Q: The target is the molecular chaperone Tir from Verrucomicrobiota, possibly one domain of it: MRTTGPMPMCSLPEGFMKKEVNKLLKSLGKSLGLKNLILDDNNHCILLFDEKIVLNLELKEETERLVVYAYVGEVPLEDRENVFECLLEANCFWKETGGATIGIDKQSQTIVLAYSVDLPLKKPEAFEENLASFVEVVETWVDRLEKMAQAAAEVLGDDE

The starting minibinder is: MIRLVAYFNSDDGKVNFQFRDDDDDDDEDREERILEKLKAMLLILYVLYLRLLRKASESGGDEEEFEEAVEEFEERVEKMLEQFEELINQ

Computed backbone of the complex, before any changes:
């Protein structure tokens, strides 16, 4: 084939990224005794950790990224400004998110912690460690947001 | 550290639990294990519901697209209920 100038960015063969992610997921599942851990036909996978933390993995072939996210709490109905300020402060330089972002999903009225990685992975050997680190951040935020919601409910109950 | 104990594959609609030895000592331990699996299935179902809510806003007046998403979610609920019945009948 003729070379006529700078090479255009070459897209990966169809299904290459899914095969890469499935290879990592199969390795993760094999070490833990979970059979057939792969992305589904919608390029999703849901993982359950410690019977309470649910991670969503989603392959975005169009952007060549794997997105990892978790629902960590609900957007409160009242006094939302204090919670939103807390979330913004935590995102600042990622100081309380471990390198992830935390935000809201307005449609479900939930608070979401998420990160993404470029595919193909530069450090596939770190995949499992990175997931473990993220689960710990998720657990911390679930606990923190639950306590904030309980504290807010007690104040409002007193005012009624 | 943290422990992966299950995953969900929507292709078969079932929660896949970590394999473990089937050496239950008495009926109380069996019932507790079944309850733990039910809680896990409900938690995963709740997450699927949250994803359905996000999809609902994306349909924006396209009632057919949203109805299809609801039907898909309902099928997943039915499959999980079948899985639960299999667990309690074992």
């Amino acid at each position: 084939m003729r070379t006529t100038g700078p090479m255009p960015m070459c897209s990966l063969p169809e299904g290459f990224m899914k095969k890469e992610v499935n290879k990592l997921l199969k390795s993760l599942g094999k070490s833990l005794g979970l059979k057939n851990l792969i992305l589904d036909d919608n390029n999703h996978c849901i993982l359950l950790f410690d019977e309470k933390i649910v991670l969503n993995l989603e392959l975005k072939e169009e952007t060549e990224r794997l997105v990892v996210y978790a629902y960590v709490g609900e957007v409160p109905l009242e006094d939302r400004e204090n919670v939103f300020e807390c979330l913004l402060e935590a995102n600042c330089f990622w100081k309380e998110t471990g390198g992830a972002t935390i935000g809201i999903d307005k449609q479900s009225q939930t608070i979401v912690l998420a990160y993404s990685v470029d595919l193909p992975l530069k450090k596939p050997e770190a995949f499992e460690e990175n997931l473990a680190s993220f689960v710990e951040v998720v657990e911390t935020w679930v606990d923190r947001l639950e306590k904030m919601a309980q504290a807010a409910a007690e104040v409002l109950g007193d005012d009624e | 550290m943290i422990r992966l104990v299950a995953y969900f594959n929507s292709d078969d609609g079932k929660v896949n639990f970590q394999f473990r030895d089937d050496d239950d000592d008495d009926d109380e331990d069996r019932e507790e294990r079944i309850l733990e699996k039910l809680k896990a299935m409900l938690l995963i179902l709740y997450v699927l519901y949250l994803r359905l809510l996000r999809k609902a806003s994306e349909s924006g007046g396209d009632e057919e697209e949203f109805e299809e998403a609801v039907e898909e979610f309902e099928e997943r609920v039915e499959k999980m209920l079948e899985q639960f019945e299999e667990l309690i009948n074992q």

A: Nothing here is measured in a lab: structures and outcomes alike are computed predictions.

Q: The first design changes binder Tyr46 to Arg. Is predicted binding up, down or flat?

A: Flat. Tyr46, in the binder's first helix, only grazes target Glu74, whereas Arg forms a salt bridge with it. Exposed charges pair at the cost of shedding water, which may cancel the benefit. The starting design remains the incumbent, the best so far.

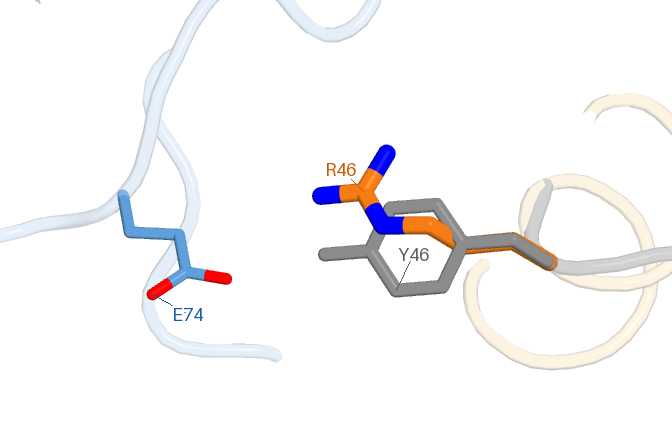
Binder Tyr46 to Arg beside target Glu74, with the old side chain gray, the new one orange and the target blue. Each close-up shows one of several predicted models, with close polar atoms joined by dashes; some don't hold up in repeat predictions, and the text doesn't count them.

Q: Would Ser57 to Ala make the binder bind any differently from the incumbent?

A: No, essentially no differently in the prediction. Either side chain at this first-helix position rests against target Gln107, so the serine hydroxyl appears dispensable. The edit is not kept.

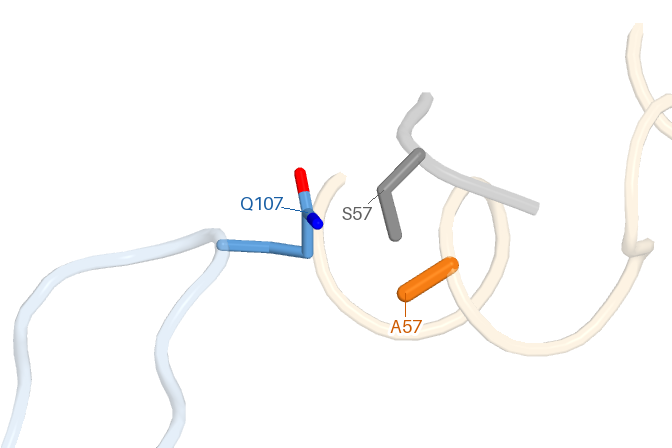
Binder Ser57 to Ala, with target Gln107.

Q: Does pairing Asn9 to Tyr with Val47 to Ala loosen the hold on the target?

A: No, the predicted hold is about the same, and neither edit is kept. Binder loop residue 9 goes from skimming target Asn36, Ile38 and Asp40 to lying against Lys35. In the first helix, the smaller Ala47 still meets target Val54 but loses Tyr71, while binder Phe8 loses its backbone hydrogen bond with target Ile46. Gains and losses may offset each other.

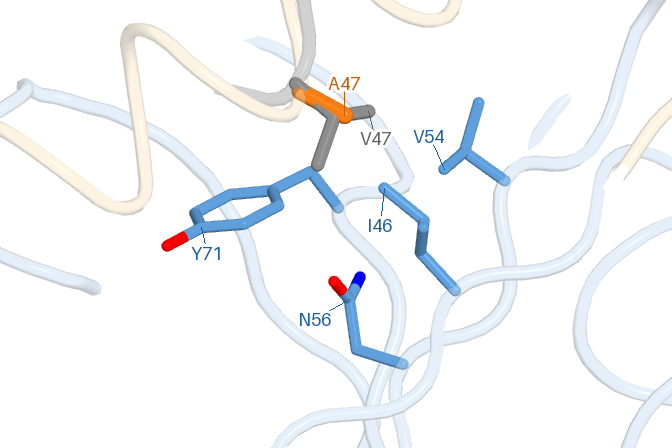
Binder Val47 to Ala, with target Ile46, Val54, Asn56 and Tyr71.

Q: Is Ile44 to Arg affinity-enhancing, affinity-reducing or neutral?

A: Affinity-reducing by a large predicted margin, so the incumbent stays. Binder Ile44, in the first helix, sits against target Ile46. With Arg, the binder cannot be placed reliably, so its new contacts are unknown. A likely cause is that a long, charged side chain fits poorly into a hydrophobic contact.

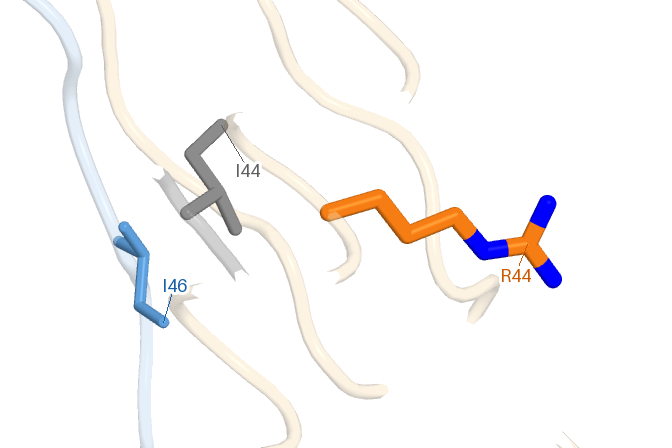
Binder Ile44 to Arg, laid onto the earlier design's pose, with target Ile46.

Q: After Leu4 to Val, is binding up, down or flat?

A: Flat, as modelled. Leu4, in the loop before the binder's strand, nestles among target Leu28, Leu32, Leu34, Leu47 and Phe49. The shorter Val loses target Leu28 but reaches the rest of this hydrophobic patch, which seems enough here. The incumbent keeps Leu4.

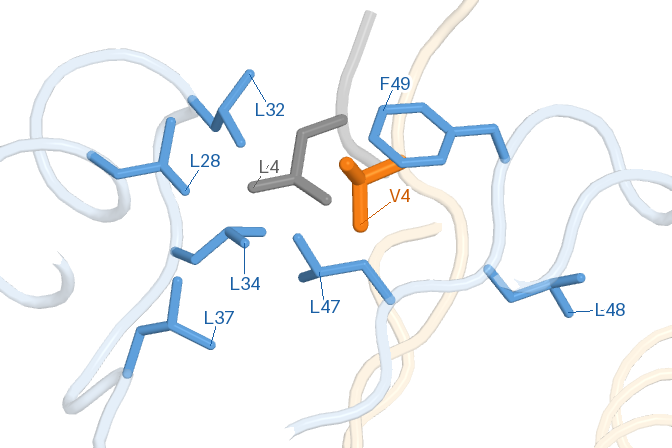
Binder Leu4 to Val, with target residues including Leu28, Leu32, Leu34, Leu47 and Phe49.

Q: Would Arg54 to Lys together with Ser57 to His bind any differently?

A: Yes, it is predicted to bind more weakly, and both first-helix edits are dropped. Binder Arg54 hydrogen-bonds to target Tyr69 and leans on Asp105. Lys trades these for a salt bridge with target Glu58, close to the like charge of Lys60. Binder His57 keeps the contact with target Gln107 and adds a hydrogen bond. Losing arginine's reach is a plausible cause, but neither edit is tested alone.

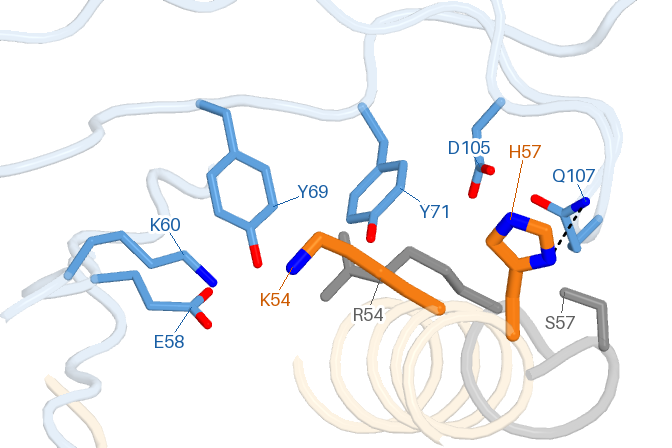
Binder Arg54 to Lys and Ser57 to His, with target Glu58, Lys60, Tyr69, Asp105 and Gln107.

Q: Does Gln18 to Tyr reduce how well the binder holds on?

A: No, the computed hold is essentially unaffected. Gln18, in a binder loop, hydrogen-bonds to the backbone of target Leu32 and touches Leu34. Tyr gives up the bond and lays its ring against both leucines, apparently an even exchange. The incumbent stands.

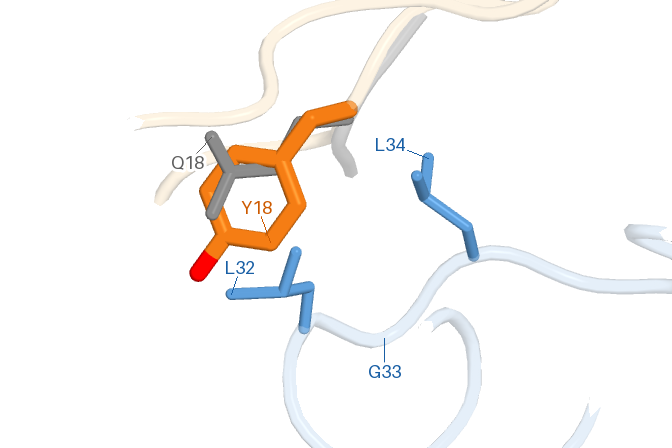
Binder Gln18 to Tyr, with target Leu32, Gly33 and Leu34.

Q: How would you classify Gln18 to Ile for affinity?

A: Neutral in the prediction, and it is not carried forward. Ile still touches target Leu34, but its side chain cannot hydrogen-bond to Leu32. Together with the Tyr design, this suggests that the bond contributes little.

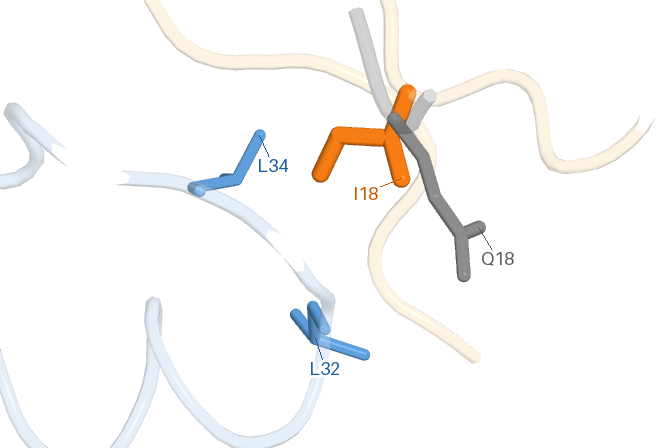
Binder Gln18 to Ile, with target Leu32 and Leu34.

Q: Take Asp11 to Asn with Phe66 to Tyr: up, down or flat?

A: Predicted binding is up, and this design becomes the incumbent. Binder Asp11 lies in a loop against target Asp40 and Asp41, its negative charge close to the latter's. Neutral Asn keeps the contact with Asp40 and the hydrogen bond to the Asp41 backbone. Binder residue 66, in the second helix, has no consistent target contact before or after. Relief of repulsion is the likelier explanation, though the two edits cannot be separated.

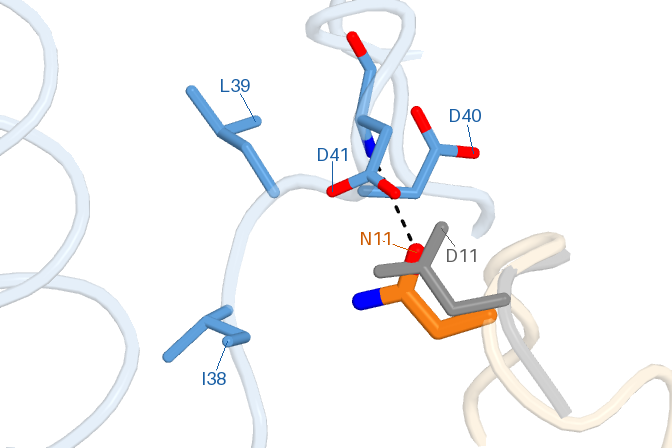
Binder Asp11 to Asn, with target Ile38, Leu39, Asp40 and Asp41.

Q: Would adding Phe8 to Tyr change binding relative to that incumbent?

A: Yes, it is expected to bind more strongly, and it takes over as incumbent. In the binder's strand, both residues pair backbone to backbone with target Ile46 and pack against it. Elsewhere, binder Arg54 picks up contact with target Asp105. The added hydroxyl has no evident partner, so the contacts do not clearly explain the gain.

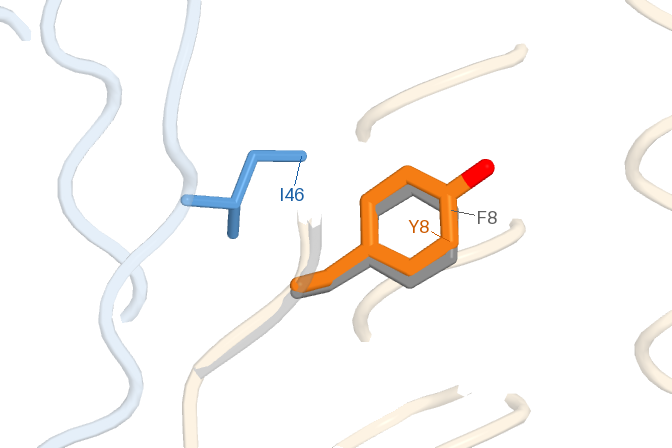
Binder Phe8 to Tyr, with target Ile46.

Q: Does Tyr7 to Leu weaken the hold?

A: Yes, the predicted hold is reduced, so Tyr7 stays. From the binder's strand, it lies along the target loop from Leu34 to Leu37 and hydrogen-bonds to the backbone of Lys35 and Asn36. Leu touches target Leu37 and Leu47 but makes no such bonds. That loop seems to suit a broad ring with a polar tip.

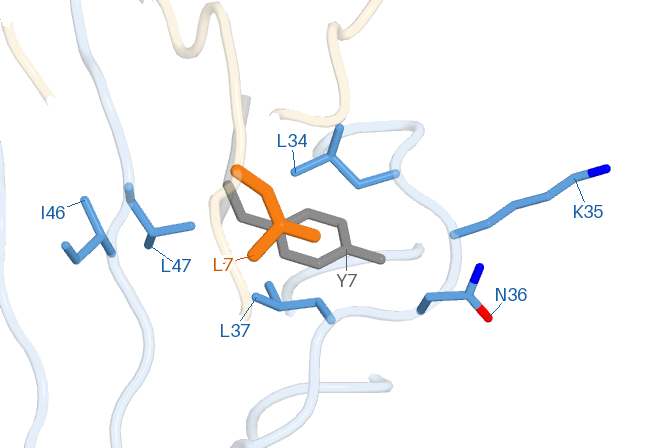
Binder Tyr7 to Leu, with target Leu34, Lys35, Asn36, Leu37 and Leu47.

Q: Is Glu72 to Lys enhancing, reducing or neutral?

A: Neutral for predicted affinity. Glu72, in the binder's second helix, hydrogen-bonds to target Asn42, which Lys hardly reaches. Since both the lost bond and the reversed charge are tolerated, this contact looks peripheral. The incumbent is unchanged.

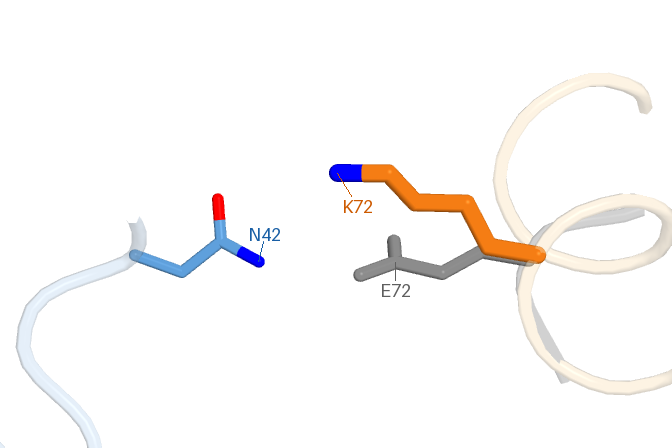
Binder Glu72 to Lys, with target Asn42.

Q: Which way does binding go with Arg3 to Tyr plus Leu4 to Val?

A: Far down in the prediction, and neither edit is kept. Binder Tyr3 retains the backbone pairing with target Asp50 but loses the hydrogen bond from its backbone to that side chain. Val4 again misses target Leu28, and neighbouring binder Ile2 loses target Val135 and Glu136. Val4 alone is tolerated in the starting design, so suspicion falls on Tyr3 or on the combination in this newer incumbent, perhaps through loosening of the whole opening loop.

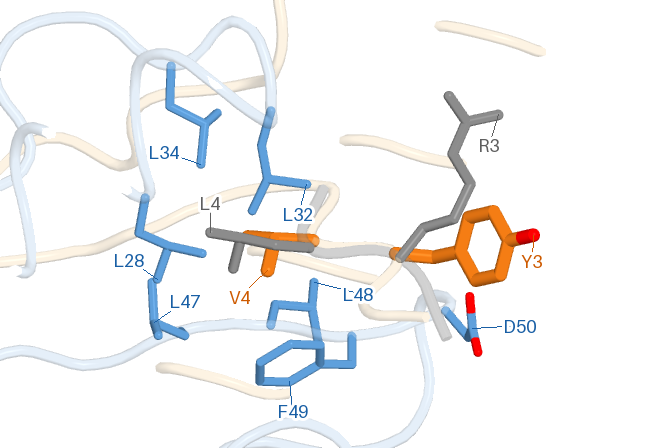
Binder Arg3 to Tyr and Leu4 to Val, with target residues including Leu28, Leu32, Phe49 and Asp50.

Q: Would Arg51 to Tyr bind any differently from the incumbent?

A: Yes, more strongly as modelled, making it the new incumbent. Arg51, in the first helix, hydrogen-bonds to target His44 and Asn56 and touches Tyr71. Tyr instead packs against target His44 and Glu58, and binder Lys55 gains a salt bridge with that glutamate. The ring's fit and the new charge pair may outweigh the lost bonds, as well as binder Leu43 parting from target Lys52 and Val54.

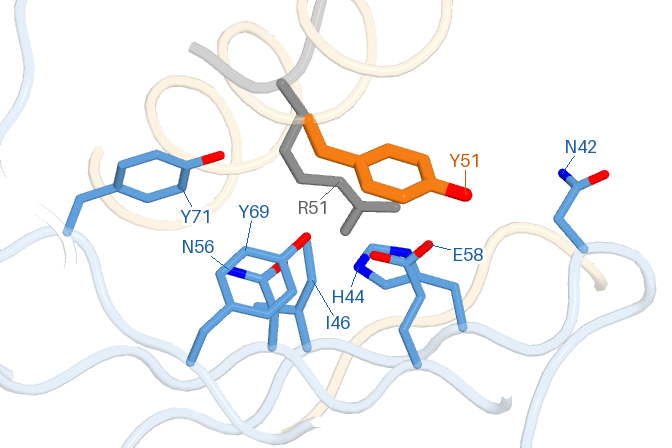
Binder Arg51 to Tyr, with target residues including His44, Asn56, Glu58 and Tyr71.

Q: Does Glu36 to Phe reduce the hold on the target?

A: No, the expected hold is about the same. Glu36, in the binder's first helix, sits near the like charge of target Glu51, and Phe replaces that repulsion with packing. The original charges may be too well screened by water to matter. The edit is not kept.

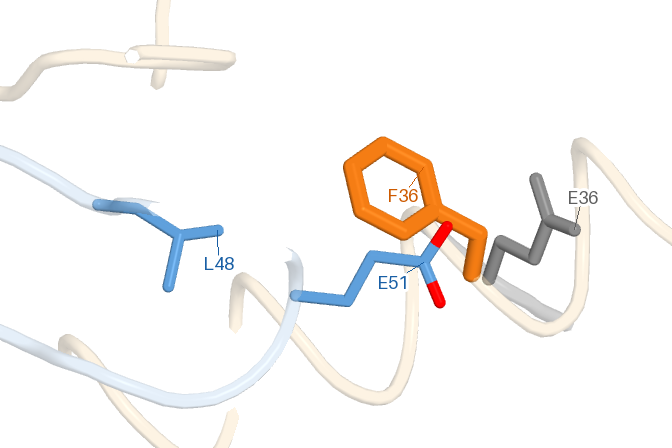
Binder Glu36 to Phe, with target Leu48 and Glu51.

Q: Which design is best overall?

A: The one carrying Phe8 to Tyr, Asp11 to Asn, Arg51 to Tyr and Phe66 to Tyr. It is predicted to bind far better than the start, with a confidently modelled interface in which binder Tyr66 now touches target Gln107.

Its sequence is: MIRLVAYYNSNDGKVNFQFRDDDDDDDEDREERILEKLKAMLLILYVLYLYLLRKASESGGDEEEYEEAVEEFEERVEKMLEQFEELINQ

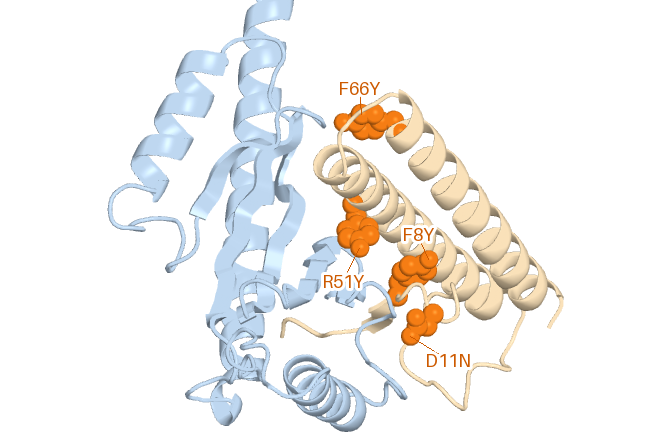
The whole final complex, with the target pale blue, the binder pale orange and side chains that differ from the start as orange spheres.

Q: What does this target want from a binder?

A: The predictions favor a strand and its preceding loop pairing with the backbone of target Ile46, Leu48 and Asp50. Along that binder stretch they favor a hydrophobic residue at 4 for the leucine-rich patch, Tyr at 7 for packing and hydrogen bonding, Tyr over Phe at 8, and probably neutral Asn at 11 beside the target's aspartates.

On the binder's first helix, they favor hydrophobic Ile44 against target Ile46, aromatic Tyr51 against target His44 and Glu58, and probably Arg54 reaching target Tyr69.

They argue against binder Arg44 or Leu7, and against pairing Tyr3 with Val4 or Lys54 with His57. The edits at binder positions 18, 36, 46 and 72 make little predicted difference, so an added salt bridge or a removed repulsion is not enough in itself to expect tighter binding.